Q: The target is farnesol dehydrogenase-like isoform X3 from Aphis craccivora, possibly just one domain of it.

Target sequence: MEKWNGKVAVVTGASSGIGEETCRQLVEKGMIVVGFARREDKLQVLEKDLKGKLGKFYYLKVDLCSEENILEAFDWVKKTLKSVDVLINNAGVWKYSDLLGNTNDWKQMFDTNVIGANICSREAIKIMEEIQIKEGHIININR

Starting nanobody: EVQLVESGGGVVQPGGSLRLSCVASRIPIKKHMMAWYRQTPGNQRDWLATIFTNGNTLYADSVKGRFTVSRDNAKNTVYLQMNSLRPEDTALYYCRDGTDDYWGQGTLVTVSS

Folding the sequences together gives this model.
């Protein structure tokens, strides 16, 4: 249980639902958690809620449809926190308007969200290998 | 070759303010993630603030609400506005290019009565 104190977790889709609750639980267990989401306002509320807990919470505004955005976010984690011990892919976020869109819009959103999760996994693995982490984990959450 | 030069350090009373500057040469800071760190003797450098290429900022808890990072792309300069300074803020302050991993030589800030 204390083996997670100070360990670094990245959680995508951190602003609501399972991602938000995952961030809360990991911070309460003493982890340093970096939440990725598109909406900063919900991440700010989460940050305030987690102030003073055993772990720490950081958030980055990250659009998983943008490879450039993902790469910079992981570069920050590597350079600033110097580890990624756990990656939690909580991908598959859909806007209401996207659910009412045409089939091509759905295909494009699906492919981008899947590709985004794969880019996150690739970058996490690169960091784990470069730092020679013995117990790195990648967890994919399906909805 | 890349250089990062910090300035603006000095001696200030508790509660006071200082503005640090970091002038970069041979890198366009608008395309780089830039950060501020500080170091006390015998300790590791502590991360304080980051400004991302898209303009978003992030702060360590110890300085949030008191320090503000910003940049002027035309002057190729990154700033750290430090308000409500405390004796524990006394340190050597470094500018870092987080994208290409270059460091400045630091500027000393002393907060004392």
């Amino acid at each position: 249980m204390e083996k997670w104190n100070g360990k670094v977790a990245v959680v995508t889709g951190a602003s609501s639902g399972i991602g938000e609750e995952t961030c809360r639980q990991l911070v309460e267990k003493g982890m340093i958690v970096v939440g990725f989401a598109r909406r900063e306002d919900k991440l700010q509320v989460l940050e305030k809620d987690l102030k003073g807990k055993l772990g720490k919470f950081y958030y980055l505004k990250v659009d998983l449809c943008s490879e450039e955005n993902i790469l910079e976010a992981f570069d920050w984690v590597k350079k600033t926190l110097k580890s990624v011990d756990v990656l939690i892919n909580n991908a598959g976020v859909w806007k209401y308007s996207d659910l009412l869109g045409n089939t091509n819009d759905w295909k494009q959103m699906f492919d981008t969200n899947v590709i985004g999760a794969n880019i996150c996994s690739r970058e996490a693995i690169k960091i784990m290998e470069e730092i020679q982490i013995k117990e790195g984990h990648i967890i994919n959450i399906n909805r | 070759e890349v250089q990062l030069v910090e300035s603006g350090g000095g001696v200030v009373q508790p509660g006071g303010s200082l503005r640090l500057s970091c002038v970069a040469s041979r890198i366009p800071i608008k395309k780089h993630m830039m950060a501020w760190y500080r170091q006390t003797p015998g300790n590791q450098r502590d991360w304080l603030a980051t400004i991302f290429t898209n303009g978003n900022t992030l702060y360590a808890d110890s300085v949030k609400g008191r320090f503000t990072v910003s940049r002027d792309n035309a002057k190729n300069t990154v700033y750290l506005q430090m308000n409500s300074l405390r004796p524990e803020d006394t340190a050597l302050y470094y500018c870092r290019d987080g994208t290409d991993d270059y460091w400045g030589q630091g500027t000393l800030v002393t907060v004392s009565s």

A: Every structure and effect described here comes from a computed prediction, not from a measurement.

Q: The first trial is G98->F in the binder's CDR3, numbering sequentially along each chain. What is the verdict?

A: Neutral, by the prediction, so the starting design stays. Phenylalanine keeps the backbone hydrogen bond to target K79 and lies against target W76 and K79. Binder R96, T99 and D101 each lose a contact with that lysine, which may cancel the gain.

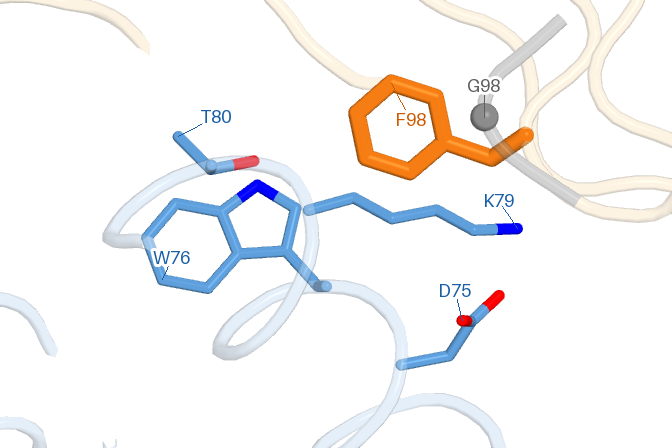
G98->F beside target D75, W76, K79 and T80, with the old side chain gray, the new one orange and target residues blue. Throughout, dashed lines are the polar contacts of just the one model drawn; the description keeps to bonds found in a majority of the models.

Q: Where does D101->A in CDR3 belong: stronger binder, weaker binder or no change?

A: Weaker binder, as modelled, and it is dropped. The aspartate rests against target K79, while alanine has no lasting contact. Removing a negative charge near that positive side chain may be the cost.

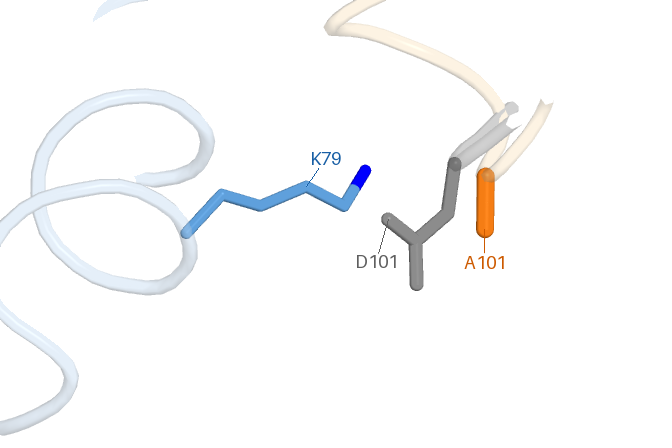
D101->A with target K79.

Q: Is the binder weaker or stronger with L58->V in CDR2?

A: Predicted stronger, making it the best design so far. Valine keeps leucine's contacts with target Y58 and W76 and adds target L60. Binder N56 settles against target K61, while binder R96 and D101 stop packing against target K79. The shorter hydrophobic side chain may let CDR2 sit more snugly.

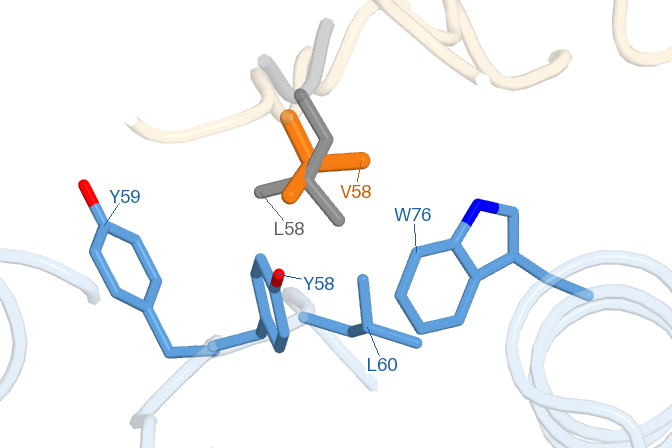
L58->V among target Y58, Y59, L60 and W76.

Q: What is the verdict on N56->Q, also in CDR2?

A: Beneficial in the prediction, and carried forward. Asparagine hydrogen-bonds to target E40 and the backbone of target K61. Glutamine gives up E40 but bonds to the target backbone at both Y59 and K61, and leans on target L60. Its extra reach seems to suit this strand, even though binder V58 loses touch with target Y58 and L60.

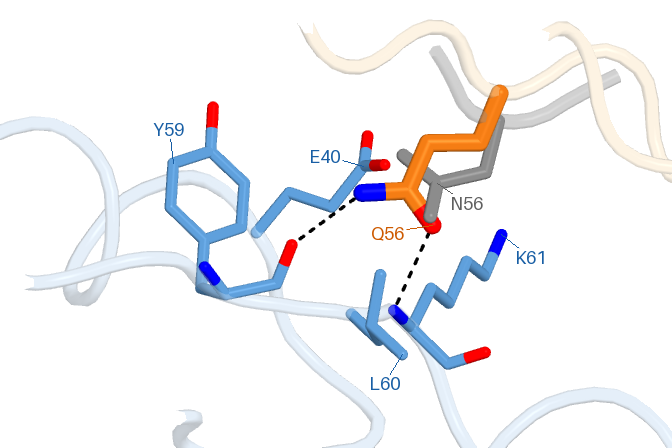
N56->Q with target E40, Y59, L60 and K61.

Q: How would you sort the neighboring T57->L: stronger, weaker or no change?

A: The expected binding is weaker, so threonine stays. Neither residue holds a steady contact with the target, and binder V58 even regains target Y58. The contacts do not explain this loss.

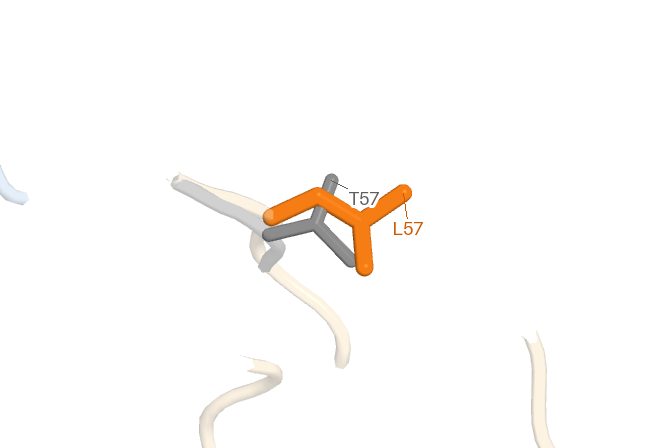
T57->L, with no target residue near enough to draw.

Q: Weaker or stronger with F52->Y and N54->H in CDR2, plus R96->E in CDR3?

A: Predicted far weaker, and all three are discarded. Beforehand, binder F52 nestles against target L60, E72 and W76, binder N54 grazes target K61, and binder R96 lies along target K79. The variant cannot be placed reliably, so its contacts are unknown. A hydroxyl added to a closely packed ring could be the trouble, but no single mutation can be blamed.

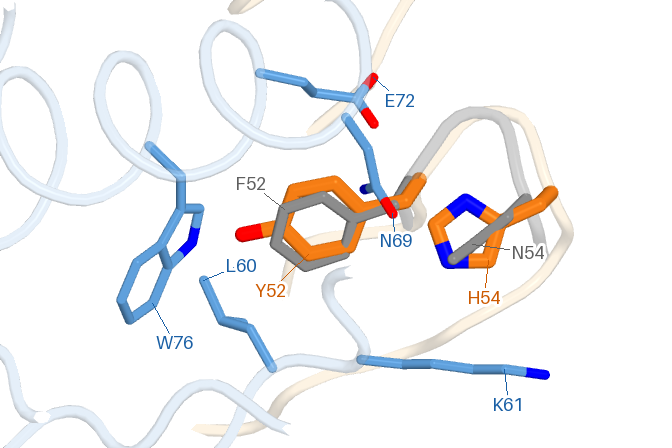
F52->Y and N54->H, overlaid on the earlier design's pose, with target L60, K61, N69, E72 and W76.

Q: And the verdict on N54->S alone?

A: Neutral as computed, so it is not adopted here. Asparagine only brushes target K61 and serine makes no consistent contact, which suggests there is little to lose.

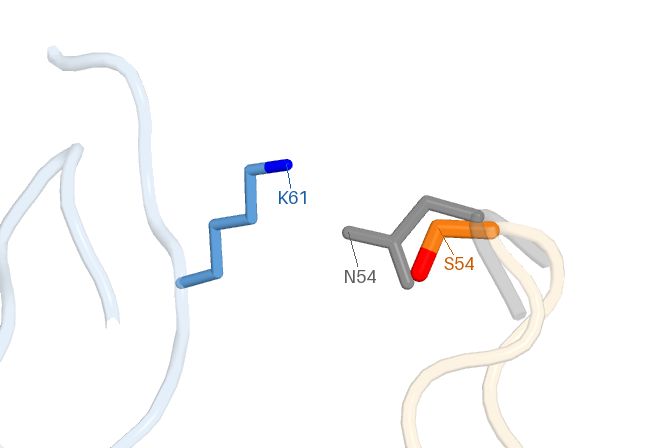
N54->S near target K61.

Q: Take P28->T in CDR1 together with N54->S and G98->P. Stronger binder, weaker binder or no change?

A: A stronger binder by prediction, and all three join the best design so far. Binder position 28 has no steady contact before or after, and S54 gives up the faint touch on target K61. Proline keeps glycine's backbone hydrogen bond to target K79 and also presses against that residue. Binder T99 gains a hydrogen bond to target D75, binder V58 recovers target Y58, and binder R96 trades packing against target K79 for a bond to its backbone.

Proline may stiffen CDR3 in a useful shape. However, only N54->S has been tried alone, so the credit stays with the group.

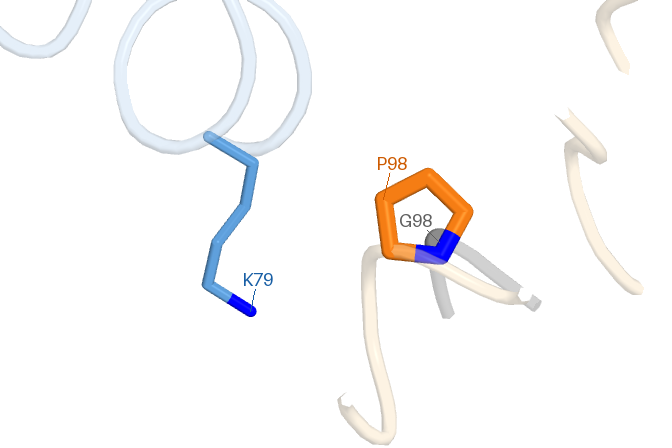
G98->P with target K79.

Q: Does V58->F make the binder weaker or stronger?

A: Far weaker in the prediction, so valine stays. Valine fits against target Y58 and W76, whereas the phenylalanine variant has no trustworthy placement. Since valine also outdoes leucine, the likely reading is that room beside these aromatic rings is limited.

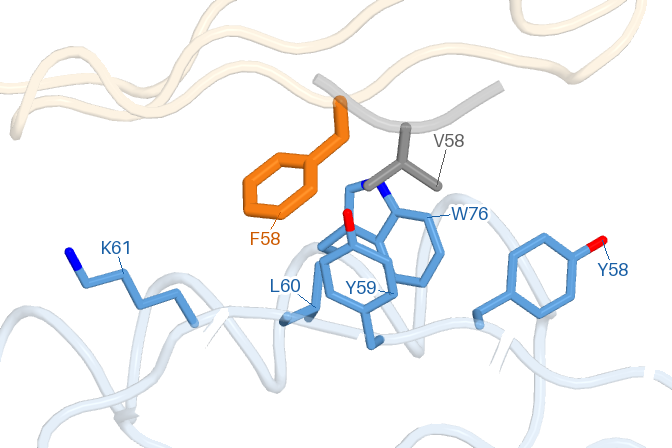
V58->F among target Y58, Y59, L60, K61 and W76.

Q: What is the verdict on D101->K?

A: Predicted neutral, and aspartate is kept. By now binder D101 forms a salt bridge with target K79, and lysine finds no stable partner. Binder P98 stops packing against K79, and binder T99 loses target D75. But binder D100 takes over the salt bridge, which may be why this charge reversal is tolerated when alanine, in the starting design, is not.

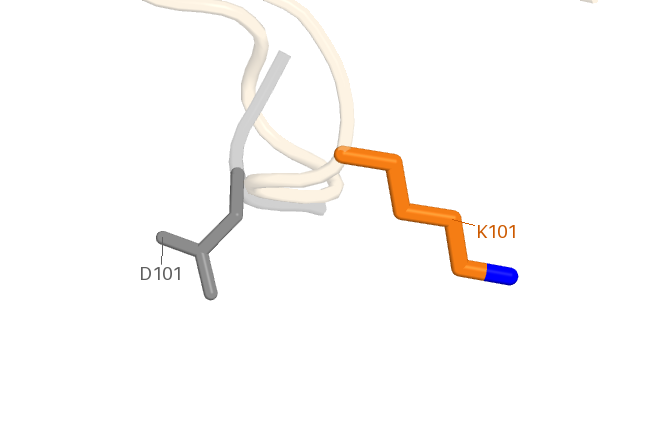
D101->K, with the old binder overlaid on the new pose and no target residue near enough to draw.

Q: Which bin does T99->R in CDR3 fall into: stronger, weaker or no change?

A: No real change in modelled binding, so threonine remains. Threonine hydrogen-bonds to target D75 and, through its backbone, to target K79. Arginine forms salt bridges with target E68 and D75 and lies against target E72 and D75. It loses the bond to K79, as does binder R96, so the new charge pairs may merely replace what is given up.

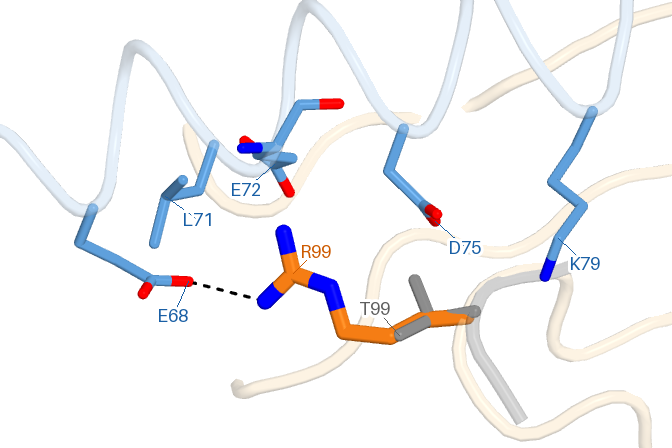
T99->R with target E68, L71, E72, D75 and K79.

Q: Weaker or stronger with M33->F in CDR1, plus T50->L and T53->Y in CDR2?

A: Much weaker, as computed, and none is kept. Binder M33 sits against target E72, D75 and W76, while binder T50 hydrogen-bonds to target W76 and binder T53 to target E72. No dependable arrangement emerges for the variant. All three replacements are bulkier, and leucine's side chain cannot hydrogen-bond, so crowding and lost bonds along this helix are plausible, though the effects cannot be separated.

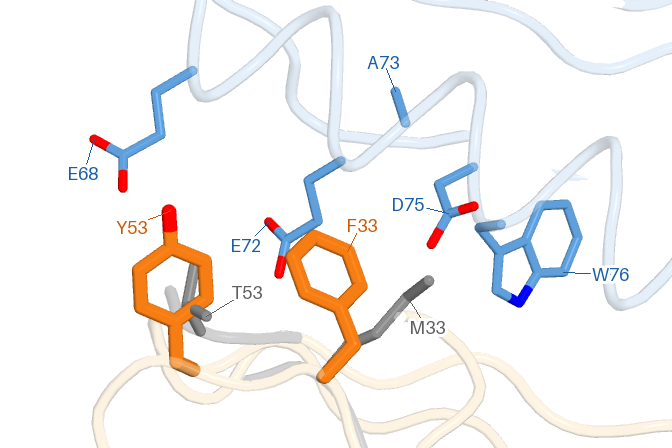
M33->F and T53->Y, overlaid on the earlier design's pose, with target E68, E72, A73, D75 and W76.

Q: Your verdict on T57->K?

A: Neutral by prediction, and not carried forward. Lysine, like threonine, has no regular contact with the target, while binder V58 slips away from target Y58. The contacts do not show why lysine is tolerated here and leucine is not.

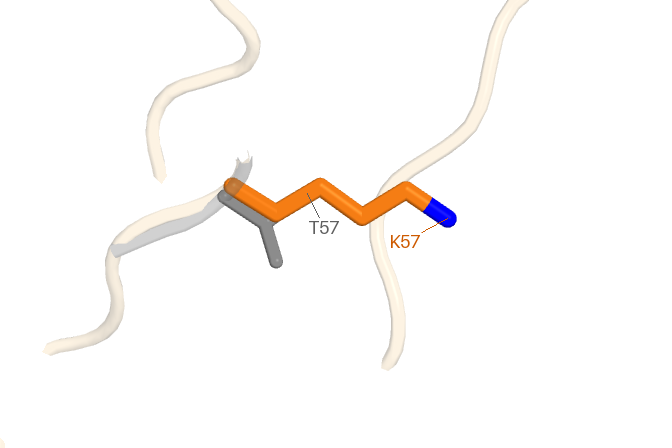
T57->K, with no target residue close enough to show.

Q: How do V58->M, R96->E and D101->S sort together: stronger, weaker or no change?

A: A weaker binder is predicted, and the set is dropped. Methionine keeps valine's contacts with target Y58 and W76 and adds target L60. Glutamate loses arginine's bond to the backbone of target K79, though it also removes a positive charge near that lysine. Serine replaces aspartate's salt bridge to K79 with a hydrogen bond.

Binder T99 also loses its packing against target D75 and its backbone bond to K79. Elsewhere, target K56 pairs with binder D61 but comes near the like-charged binder K64. A looser hold around K79 or extra length at binder position 58 could be responsible.

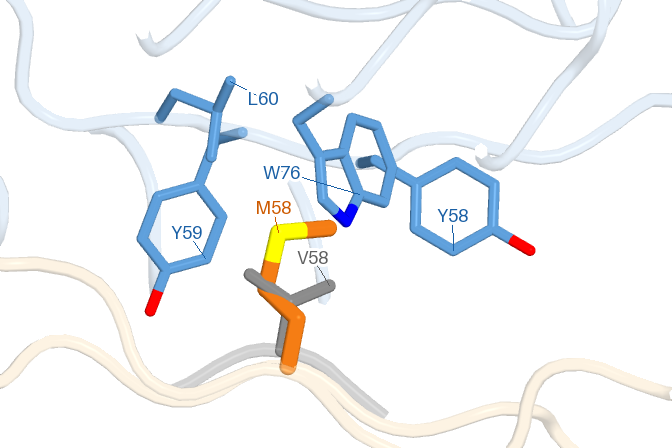
V58->M among target Y58, Y59, L60 and W76.

Q: Is the binder weaker or stronger with T50->Y, V58->E and D101->S?

A: Predicted far weaker, so the best design so far stands. The original residues supply, in order, a hydrogen bond to target W76, packing against target Y58 and W76, and a salt bridge to target K79. The variant's position on the target is too uncertain to read. A large ring and a negative charge beside W76 may both fit poorly, but neither is tested alone.

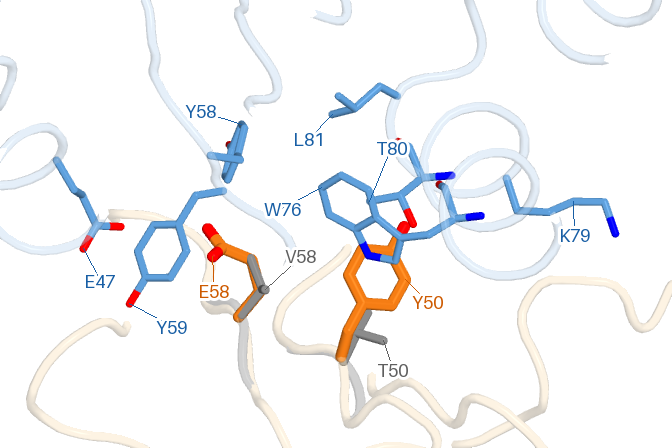
V58->E and T50->Y, overlaid on the earlier design's pose, with target E47, Y58, Y59, W76, K79, T80 and L81.

Q: Which design comes out best overall?

A: The one carrying P28->T, N54->S, N56->Q, L58->V and G98->P. Its predicted binding is far better than the starting design's, and its interface is modelled with confidence.

Final sequence: EVQLVESGGGVVQPGGSLRLSCVASRITIKKHMMAWYRQTPGNQRDWLATIFTSGQTVYADSVKGRFTVSRDNAKNTVYLQMNSLRPEDTALYYCRDPTDDYWGQGTLVTVSS

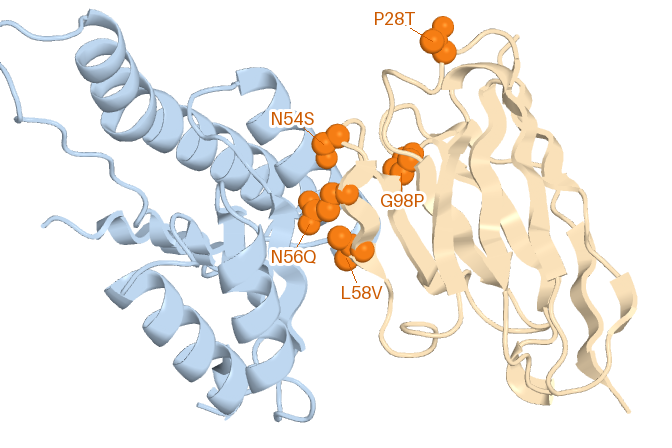
The whole final complex, with the target pale blue, the binder pale orange and side chains that differ from the start as orange spheres.

Q: What does this target want from a binder?

A: The predictions favor close packing around target W76 and nearby Y58 and L60, supplied by binder M33, framework W47, F52 and a compact hydrophobic residue at 58, with valine the best tried. Small polar T50 and T53 on the binder hydrogen-bond to target W76 and E72. Binder Q56 reaches the target strand's backbone, and binder K64 pairs with target E47.

In CDR3, they favor surrounding target K79 with backbone-mediated hydrogen bonds from binder R96, P98 and T99, plus a nearby aspartate. Extra salt bridges bring no expected gain when bonds to that lysine are lost in exchange.

They argue against phenylalanine at binder position 58, leucine at 57 and alanine at 101. Enlarging binder residues 33, 50, 52 and 53, or putting glutamate at 58 or 96, also looks unfavorable, though that evidence comes only from combined mutations.